Ranking minibinder variants against 8-oxo-dGTP diphosphatase

Target, 8-oxo-dGTP diphosphatase: MKQLKVAAAIIINNGKILCVQRGLNKFDYISEKFEFPGGKIEAGELPSDTVVREIHEELEMNIAVEQDFLTVNHEYPDFKIQMHSFICSTPTRELELSEHISFKWLDVSELWDLDWAAADVPIVDKLIKELDQ

Starting binder: RFENLTPEEREELRETLEELERLFKIVIGMFRSPGADPYEYRYLMRLAMSRYPYAMGDEDWIEKAYDGKLAKTEEEVEAMLAAARAALREVQ

Predicted complex (target, then binder):
Amino acid sequence: MKQLKVAAAIIINNGKILCVQRGLNKFDYISEKFEFPGGKIEAGELPSDTVVREIHEELEMNIAVEQDFLTVNHEYPDFKIQMHSFICSTPTRELELSEHISFKWLDVSELWDLDWAAADVPIVDKLIKELDQ
Amino acid sequence: RFENLTPEEREELRETLEELERLFKIVIGMFRSPGADPYEYRYLMRLAMSRYPYAMGDEDWIEKAYDGKLAKTEEEVEAMLAAARAALREVQ
């Protein structure tokens, strides 16, 4: 089974977290689901560099990586994914979508309102347990 | 690559290629239309790009369906339409 190695950015600005929605996809389990933005780690690239590059490419945002957050290993029906996630900051909420169909800036208490891709669920769970007071 | 497909696999590929042809024609029309909605473009192109590498027999099709970059120009989409049509002729 193919394993994908990806990195994801948990982008926080003034207490709100950026959530992005995928478009339609052949894989129904990620199709139109919400996720933390990011992408595939390229050969020789550090995962923290991956998130900076991918966020600039996908959202036209410049982010700073603040810390490692969680590495998720998840098995979808067609592939496995290892996702390295990072807490990141940005000076503004301005962005331009190029691949996703929508976005939301949410308080941590609102995160479960969204229909998350399965691999992102452990990240949401940890965020709520650590940040929601 | 077509000669080793089961009848079911061949039918699935044919249906996928027909869908790709339809989607690419719609997208090309959007490039030629003033005021086309960029959100609709991304929606349709993401759907197409999740299937196109698979239909072309690309060894990295899972990676590209998961995280492949969208074509951004009419010329790129026209090339993909031409490739889908060529593959459809071979699978029939």

Every structure and binding effect here is computed, not measured.

1. The first template, or best design so far, is the starting binder. Its loop residue Tyr66 lies against target Leu4, Val6, Ile30, Phe79 and Ile81, and its backbone hydrogen-bonds to target Arg22. What happens to binding with Tyr66Asp? Prediction: It gets far weaker. No reliable pose emerges, and a charge probably suits this greasy pocket poorly.

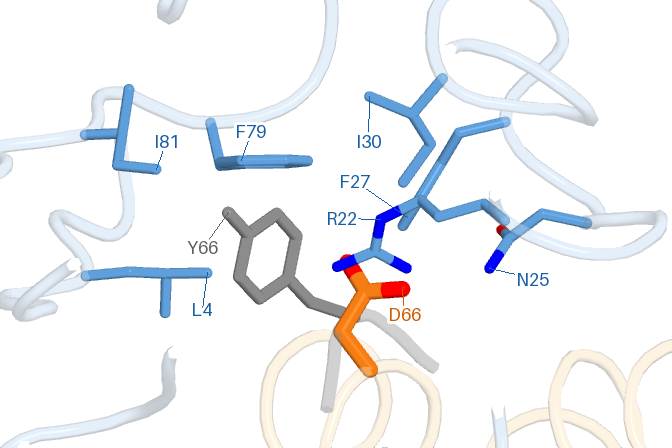
Tyr66Asp overlaid on the template pose, old side chain gray and new orange, with target residues including Leu4, Phe79 and Ile81 in blue. Dashes in these pictures mark polar contacts in a single prediction; only those that persist from model to model count as bonds in the text.

2. Binder Ile62, in helix 3, touches target Leu4, Phe27 and Phe79. Does Ile62Met strengthen, weaken or preserve binding? Prediction: Weakens, by this estimate. The new contacts are uncertain, but branched isoleucine may fit this hydrophobic patch better than flexible methionine.

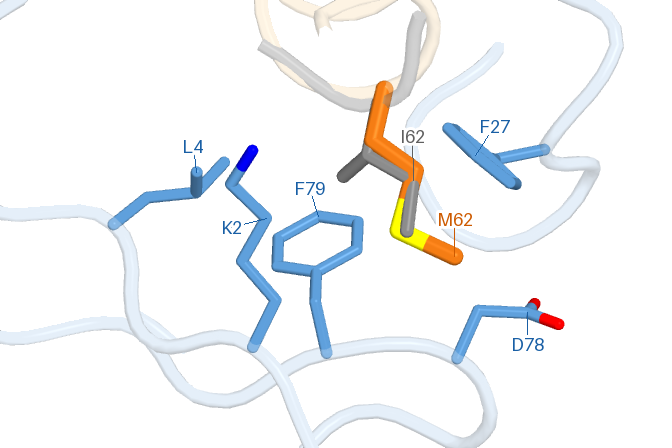
Ile62Met beside target Leu4, Phe27 and Phe79.

3. In binder helix 2, Arg42 meets target Leu97 and Ser98 and hydrogen-bonds to the His100 backbone, while binder Arg51 grazes target Lys26. In helix 3, Glu63 forms salt bridges with target Lys2 and Lys40. Do Arg42Leu, Arg51Met and Glu63Tyr make a weaker binder? Prediction: Yes, a weaker binder. Lost salt bridges may contribute, though the pose is unresolved and no substitution is isolated.

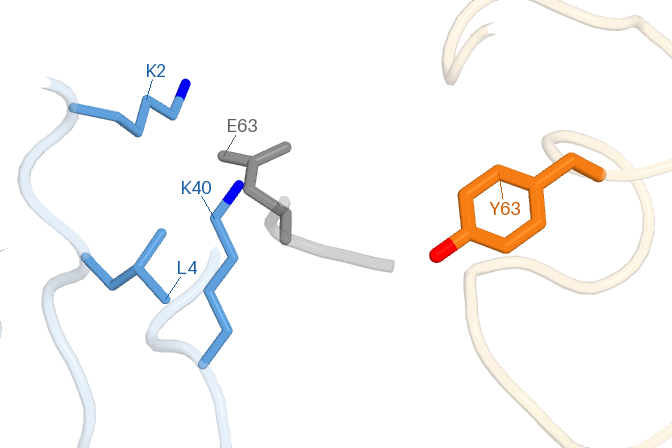
Glu63Tyr overlaid on the template pose, near target Lys2, Leu4 and Lys40.

4. Binder Ile62 sits on target Leu4, Phe27 and Phe79. What does Ile62Pro mean for target engagement? Prediction: Probably weaker engagement. The variant cannot be placed reliably; proline may distort helix 3 and cover the patch less well.

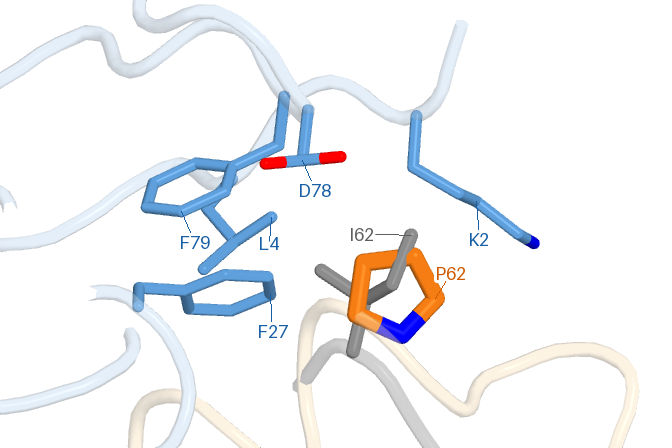
Ile62Pro beside target Leu4, Phe27 and Phe79.

5. In binder helix 2, Arg46 pairs with target Glu99 and Ser50 hydrogen-bonds to the target Lys26 backbone. Binder loop residue Asp60 skims target Lys2. Would ordering Arg46Gln, Ser50Asp and Asp60Glu give a better binder? Prediction: No, a worse binder. With three substitutions and no dependable pose, the cause stays open.

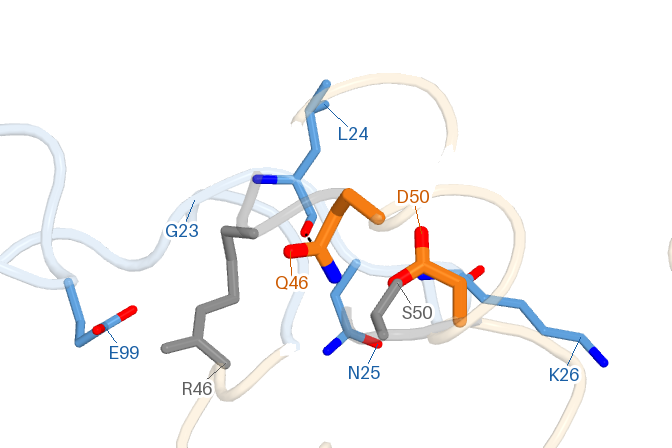
Ser50Asp and Arg46Gln near target Gly23, Lys26 and Glu99.

6. Binder Gly29, in helix 1, makes no steady contact. Binder loop residue Asp67 hydrogen-bonds to the target Lys40 backbone, close to target Glu54 and Glu58. What happens with Gly29Glu and Asp67Lys? Prediction: Binding gets far weaker. The pose is uncertain. Lysine's charge looks suitable, so its length or the helix 1 substitution may be responsible.

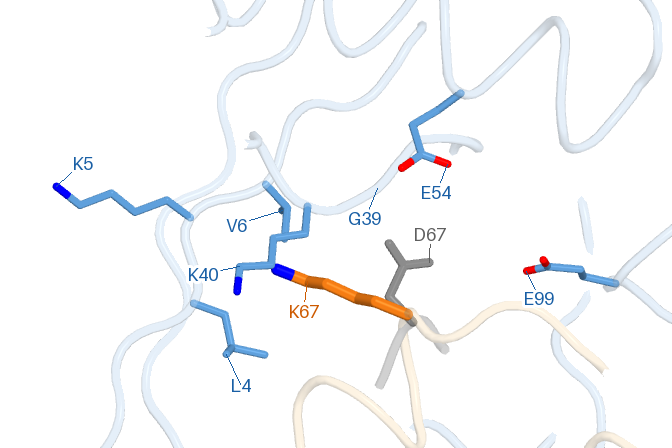
Asp67Lys overlaid on the template pose, near target Gly39, Lys40 and Glu54.

7. Binder Arg42 contacts target Leu97, Ser98 and His100. Does Arg42Tyr strengthen, weaken or preserve binding? Prediction: Roughly preserves it. Tyrosine finds no lasting contact, binder Lys69 loses target Glu58, and binder Leu70 leaves target Glu99. Arg42 seems dispensable in this template, which is kept.

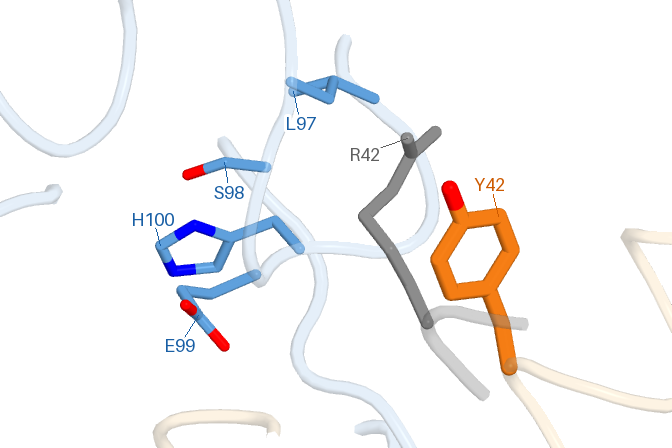
Arg42Tyr beside target Leu97, Ser98 and His100.

8. Binder Asp67 sits near target Glu54 and Glu58, and its loop neighbor Gly68 brushes target Glu99. Do Asp67Asn and Gly68Pro make a weaker binder? Prediction: Not weaker; stronger, in fact. Both enter the template, though each touches the target only lightly. Binder Glu12 gains a salt bridge to target Lys26, while binder Lys69 loses those to target Glu54 and Glu58. A small neutral residue may ease repulsion, or proline may stiffen the loop; this round cannot separate them.

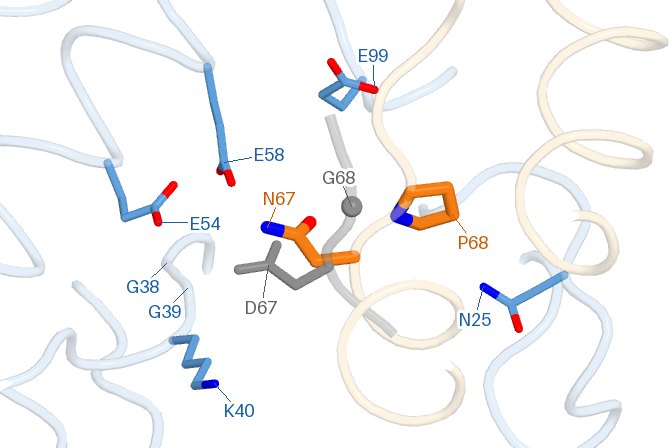
Asp67Asn and Gly68Pro near target Glu54, Glu58 and Glu99.

9. Binder Glu63 bridges target Lys2 and Lys40. What does Glu63Gln mean for engagement? Prediction: Probably far weaker engagement. No trustworthy pose results. Glutamine keeps the size but drops the charge, suggesting that the salt bridges matter.

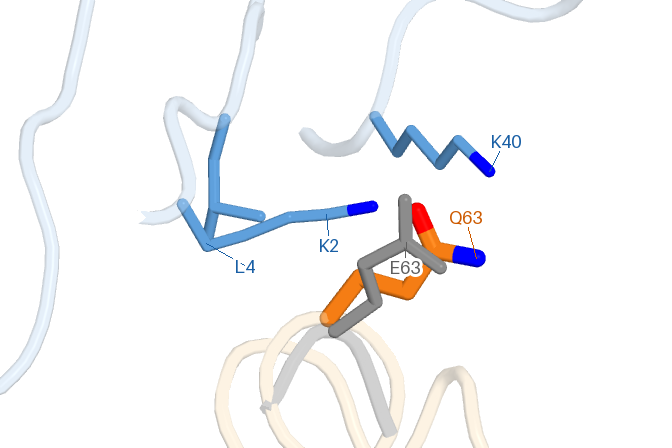
Glu63Gln beside target Lys2, Leu4 and Lys40.

10. Binder Tyr43, in helix 2, rests on target Leu24, and binder Tyr66 fills the hydrophobic pocket. Would ordering Tyr43Val and Tyr66Phe give a better binder? Prediction: No, a far worse binder. The contacts are unresolved; either the shorter side chain at 43 or the missing hydroxyl at 66 could be costly.

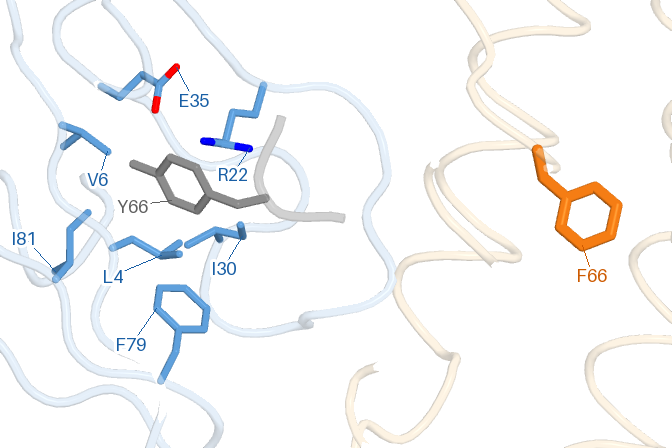
Tyr66Phe overlaid on the template pose, near target Arg22, Glu35 and Phe79.

11. Binder Arg46 hydrogen-bonds to the target backbone at Glu99 and His100. Binder Arg42 and loop residue Leu70 just reach target Ser98. What happens with Arg42Leu, Arg46Tyr and Leu70Gln? Prediction: Binding gets far weaker. Tyrosine may crowd position 46, but no firm pose confirms this, and the other substitutions could contribute.

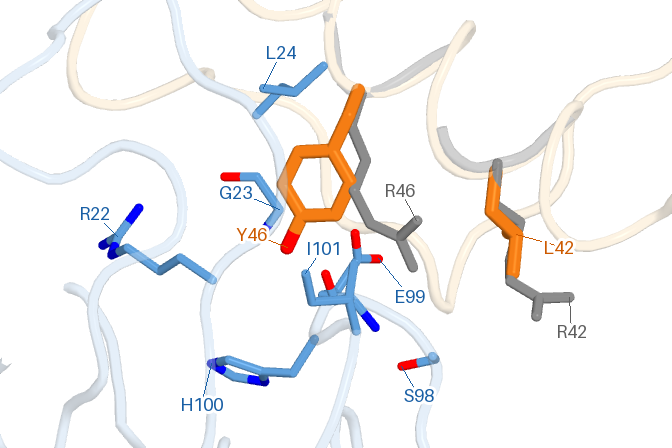
Arg46Tyr and Arg42Leu overlaid on the template pose, near target Gly23, Ser98 and Glu99.

12. Binder Arg42 only grazes target Ser98. Does Arg42Asn strengthen, weaken or preserve binding? Prediction: Preserves it, by this estimate. Asparagine is similarly peripheral, which may explain the tie, and binder Leu70 regains target Glu99. The template stays.

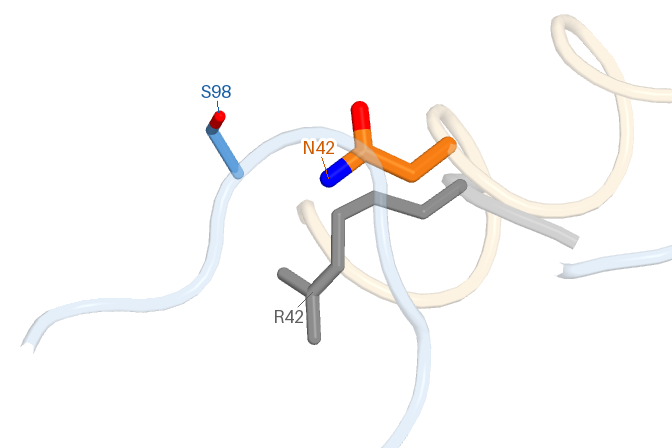
Arg42Asn beside target Ser98.

13. Binder Arg46 lies against target Gly23, Glu99 and Ile101. Does Arg46Ser make a weaker binder? Prediction: Not weaker; far stronger, in fact. Serine joins the template, keeping target Gly23 and hydrogen-bonding to the Leu24 backbone. Binder Arg42 regains target Leu97 and His100, and binder Lys69 regains target Glu54. The smaller residue may let helix 2 seat better.

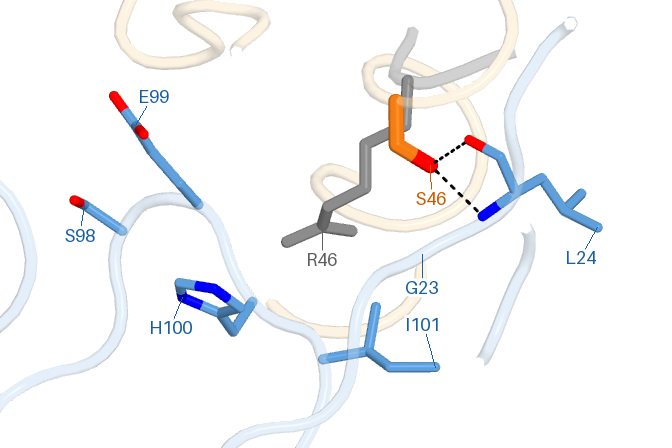
Arg46Ser near target Gly23, Leu24 and Glu99.

14. Binder Arg42 now touches target Leu97 and Ser98 and bonds to the His100 backbone. What does Arg42Gln mean for engagement? Prediction: Probably far weaker engagement. Glutamine hardly reaches that loop, and binder Ser46 loses its bond to target Leu24. Arginine seems to matter once Ser46 is present.

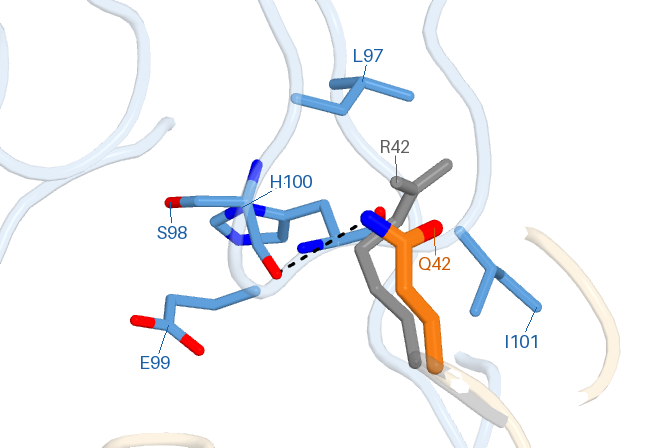
Arg42Gln beside target Leu97, Ser98 and His100.

15. Binder Ser46 bonds to target Leu24, binder Asn67 skims the target around Gly39, and binder Lys69 pairs with target Glu54 and Glu99. Would ordering Ser46Met, Asn67Gln and Lys69Asn give a better binder? Prediction: No, a far worse binder. Gln67 adds hydrogen bonds to target Lys40 and Glu54, but the binder's Met46 lacks serine's bond and its Asn69 has no stable contact. Together, the losses apparently outweigh the gains.

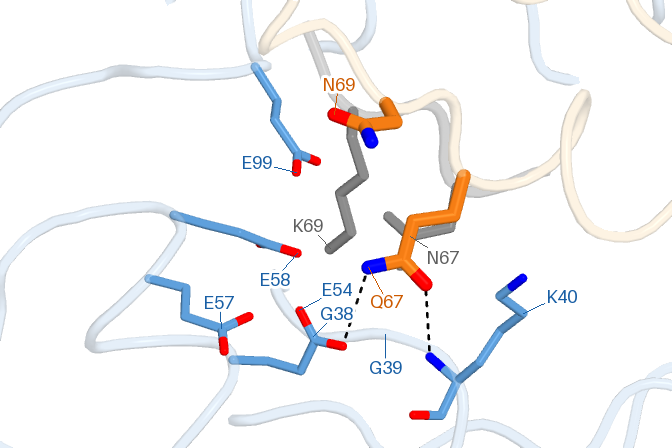
Asn67Gln and Lys69Asn near target Lys40, Glu54 and Glu99.

16. Binder Arg42 holds target Leu97, Ser98 and the His100 backbone. What happens with Arg42Met? Prediction: Binding gets weaker. Methionine lies along that loop without the hydrogen bond, and binder Ser46 loses its own, although binder Lys69 gains target Glu57. Packing seems to replace arginine only partly in this template.

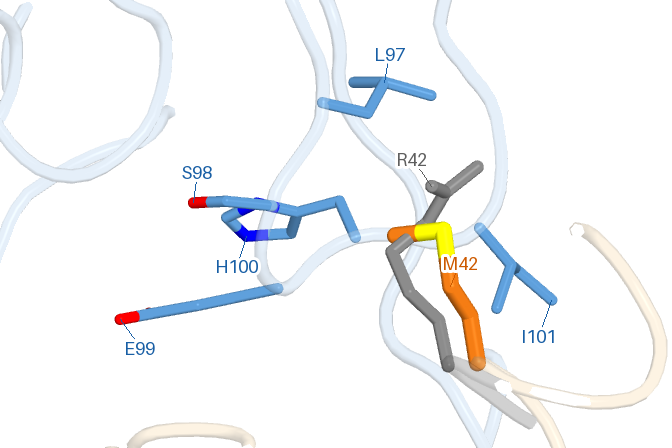
Arg42Met beside target Leu97 through Ile101.

17. Binder Val27, in helix 1, has no steady contact, binder Tyr43 touches target Leu24 and Ile101, and binder Arg51 brushes target Lys26. Do Val27Leu, Tyr43Arg and Arg51Leu strengthen, weaken or preserve binding? Prediction: They strengthen it greatly. All three enter the template. Arg43 keeps target Leu24, bonds to it backbone to backbone, and forms a salt bridge with target Glu32. Binder Leu51 settles against target Lys26, while binder Leu27 stays off the interface. Better charge matching may help, but no single substitution can take the credit.

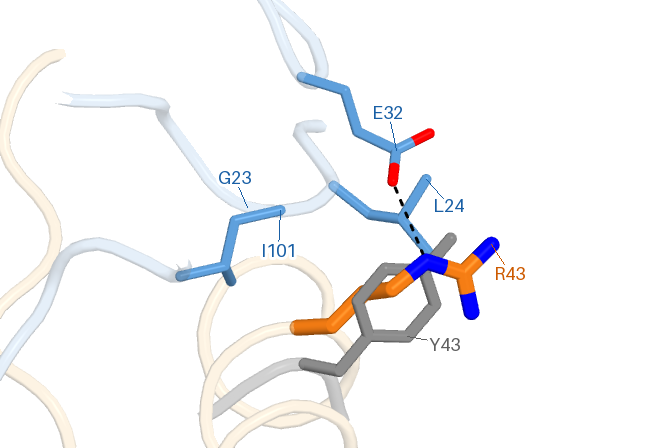
Tyr43Arg near target Leu24, Glu32 and Ile101.

The best design overall carries Val27Leu, Tyr43Arg, Arg46Ser, Arg51Leu, Asp67Asn and Gly68Pro. Its interface is confidently modelled, and it is predicted to bind far better than the start.

Final binder: RFENLTPEEREELRETLEELERLFKILIGMFRSPGADPYEYRRLMSLAMSLYPYAMGDEDWIEKAYNPKLAKTEEEVEAMLAAARAALREVQ

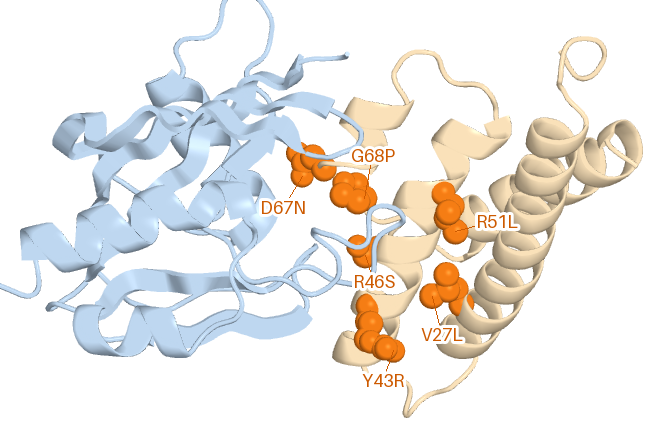
The final complex, target pale blue and binder pale orange, with side chains that differ from the start as orange spheres.

The predictions favor a binder that covers the target's hydrophobic surface around Leu4 and Phe79 with isoleucine at 62 and tyrosine at 66. They also favor matched charges: glutamate at 63 for target Lys2 and Lys40 and, on evidence from combined substitutions, arginine at 43 for target Glu32 and lysine at 69 for target Glu54, Glu57 and Glu99. Helix 2 does best with a small hydrogen-bonding serine at 46 alongside arginine at 42, both reaching the target backbone. Leucine at 51, asparagine at 67 and proline at 68 are favored only as parts of groups. The binder should avoid aspartate at 66, methionine or proline at 62, a neutral residue at 63 and, once serine occupies 46, glutamine or methionine at 42.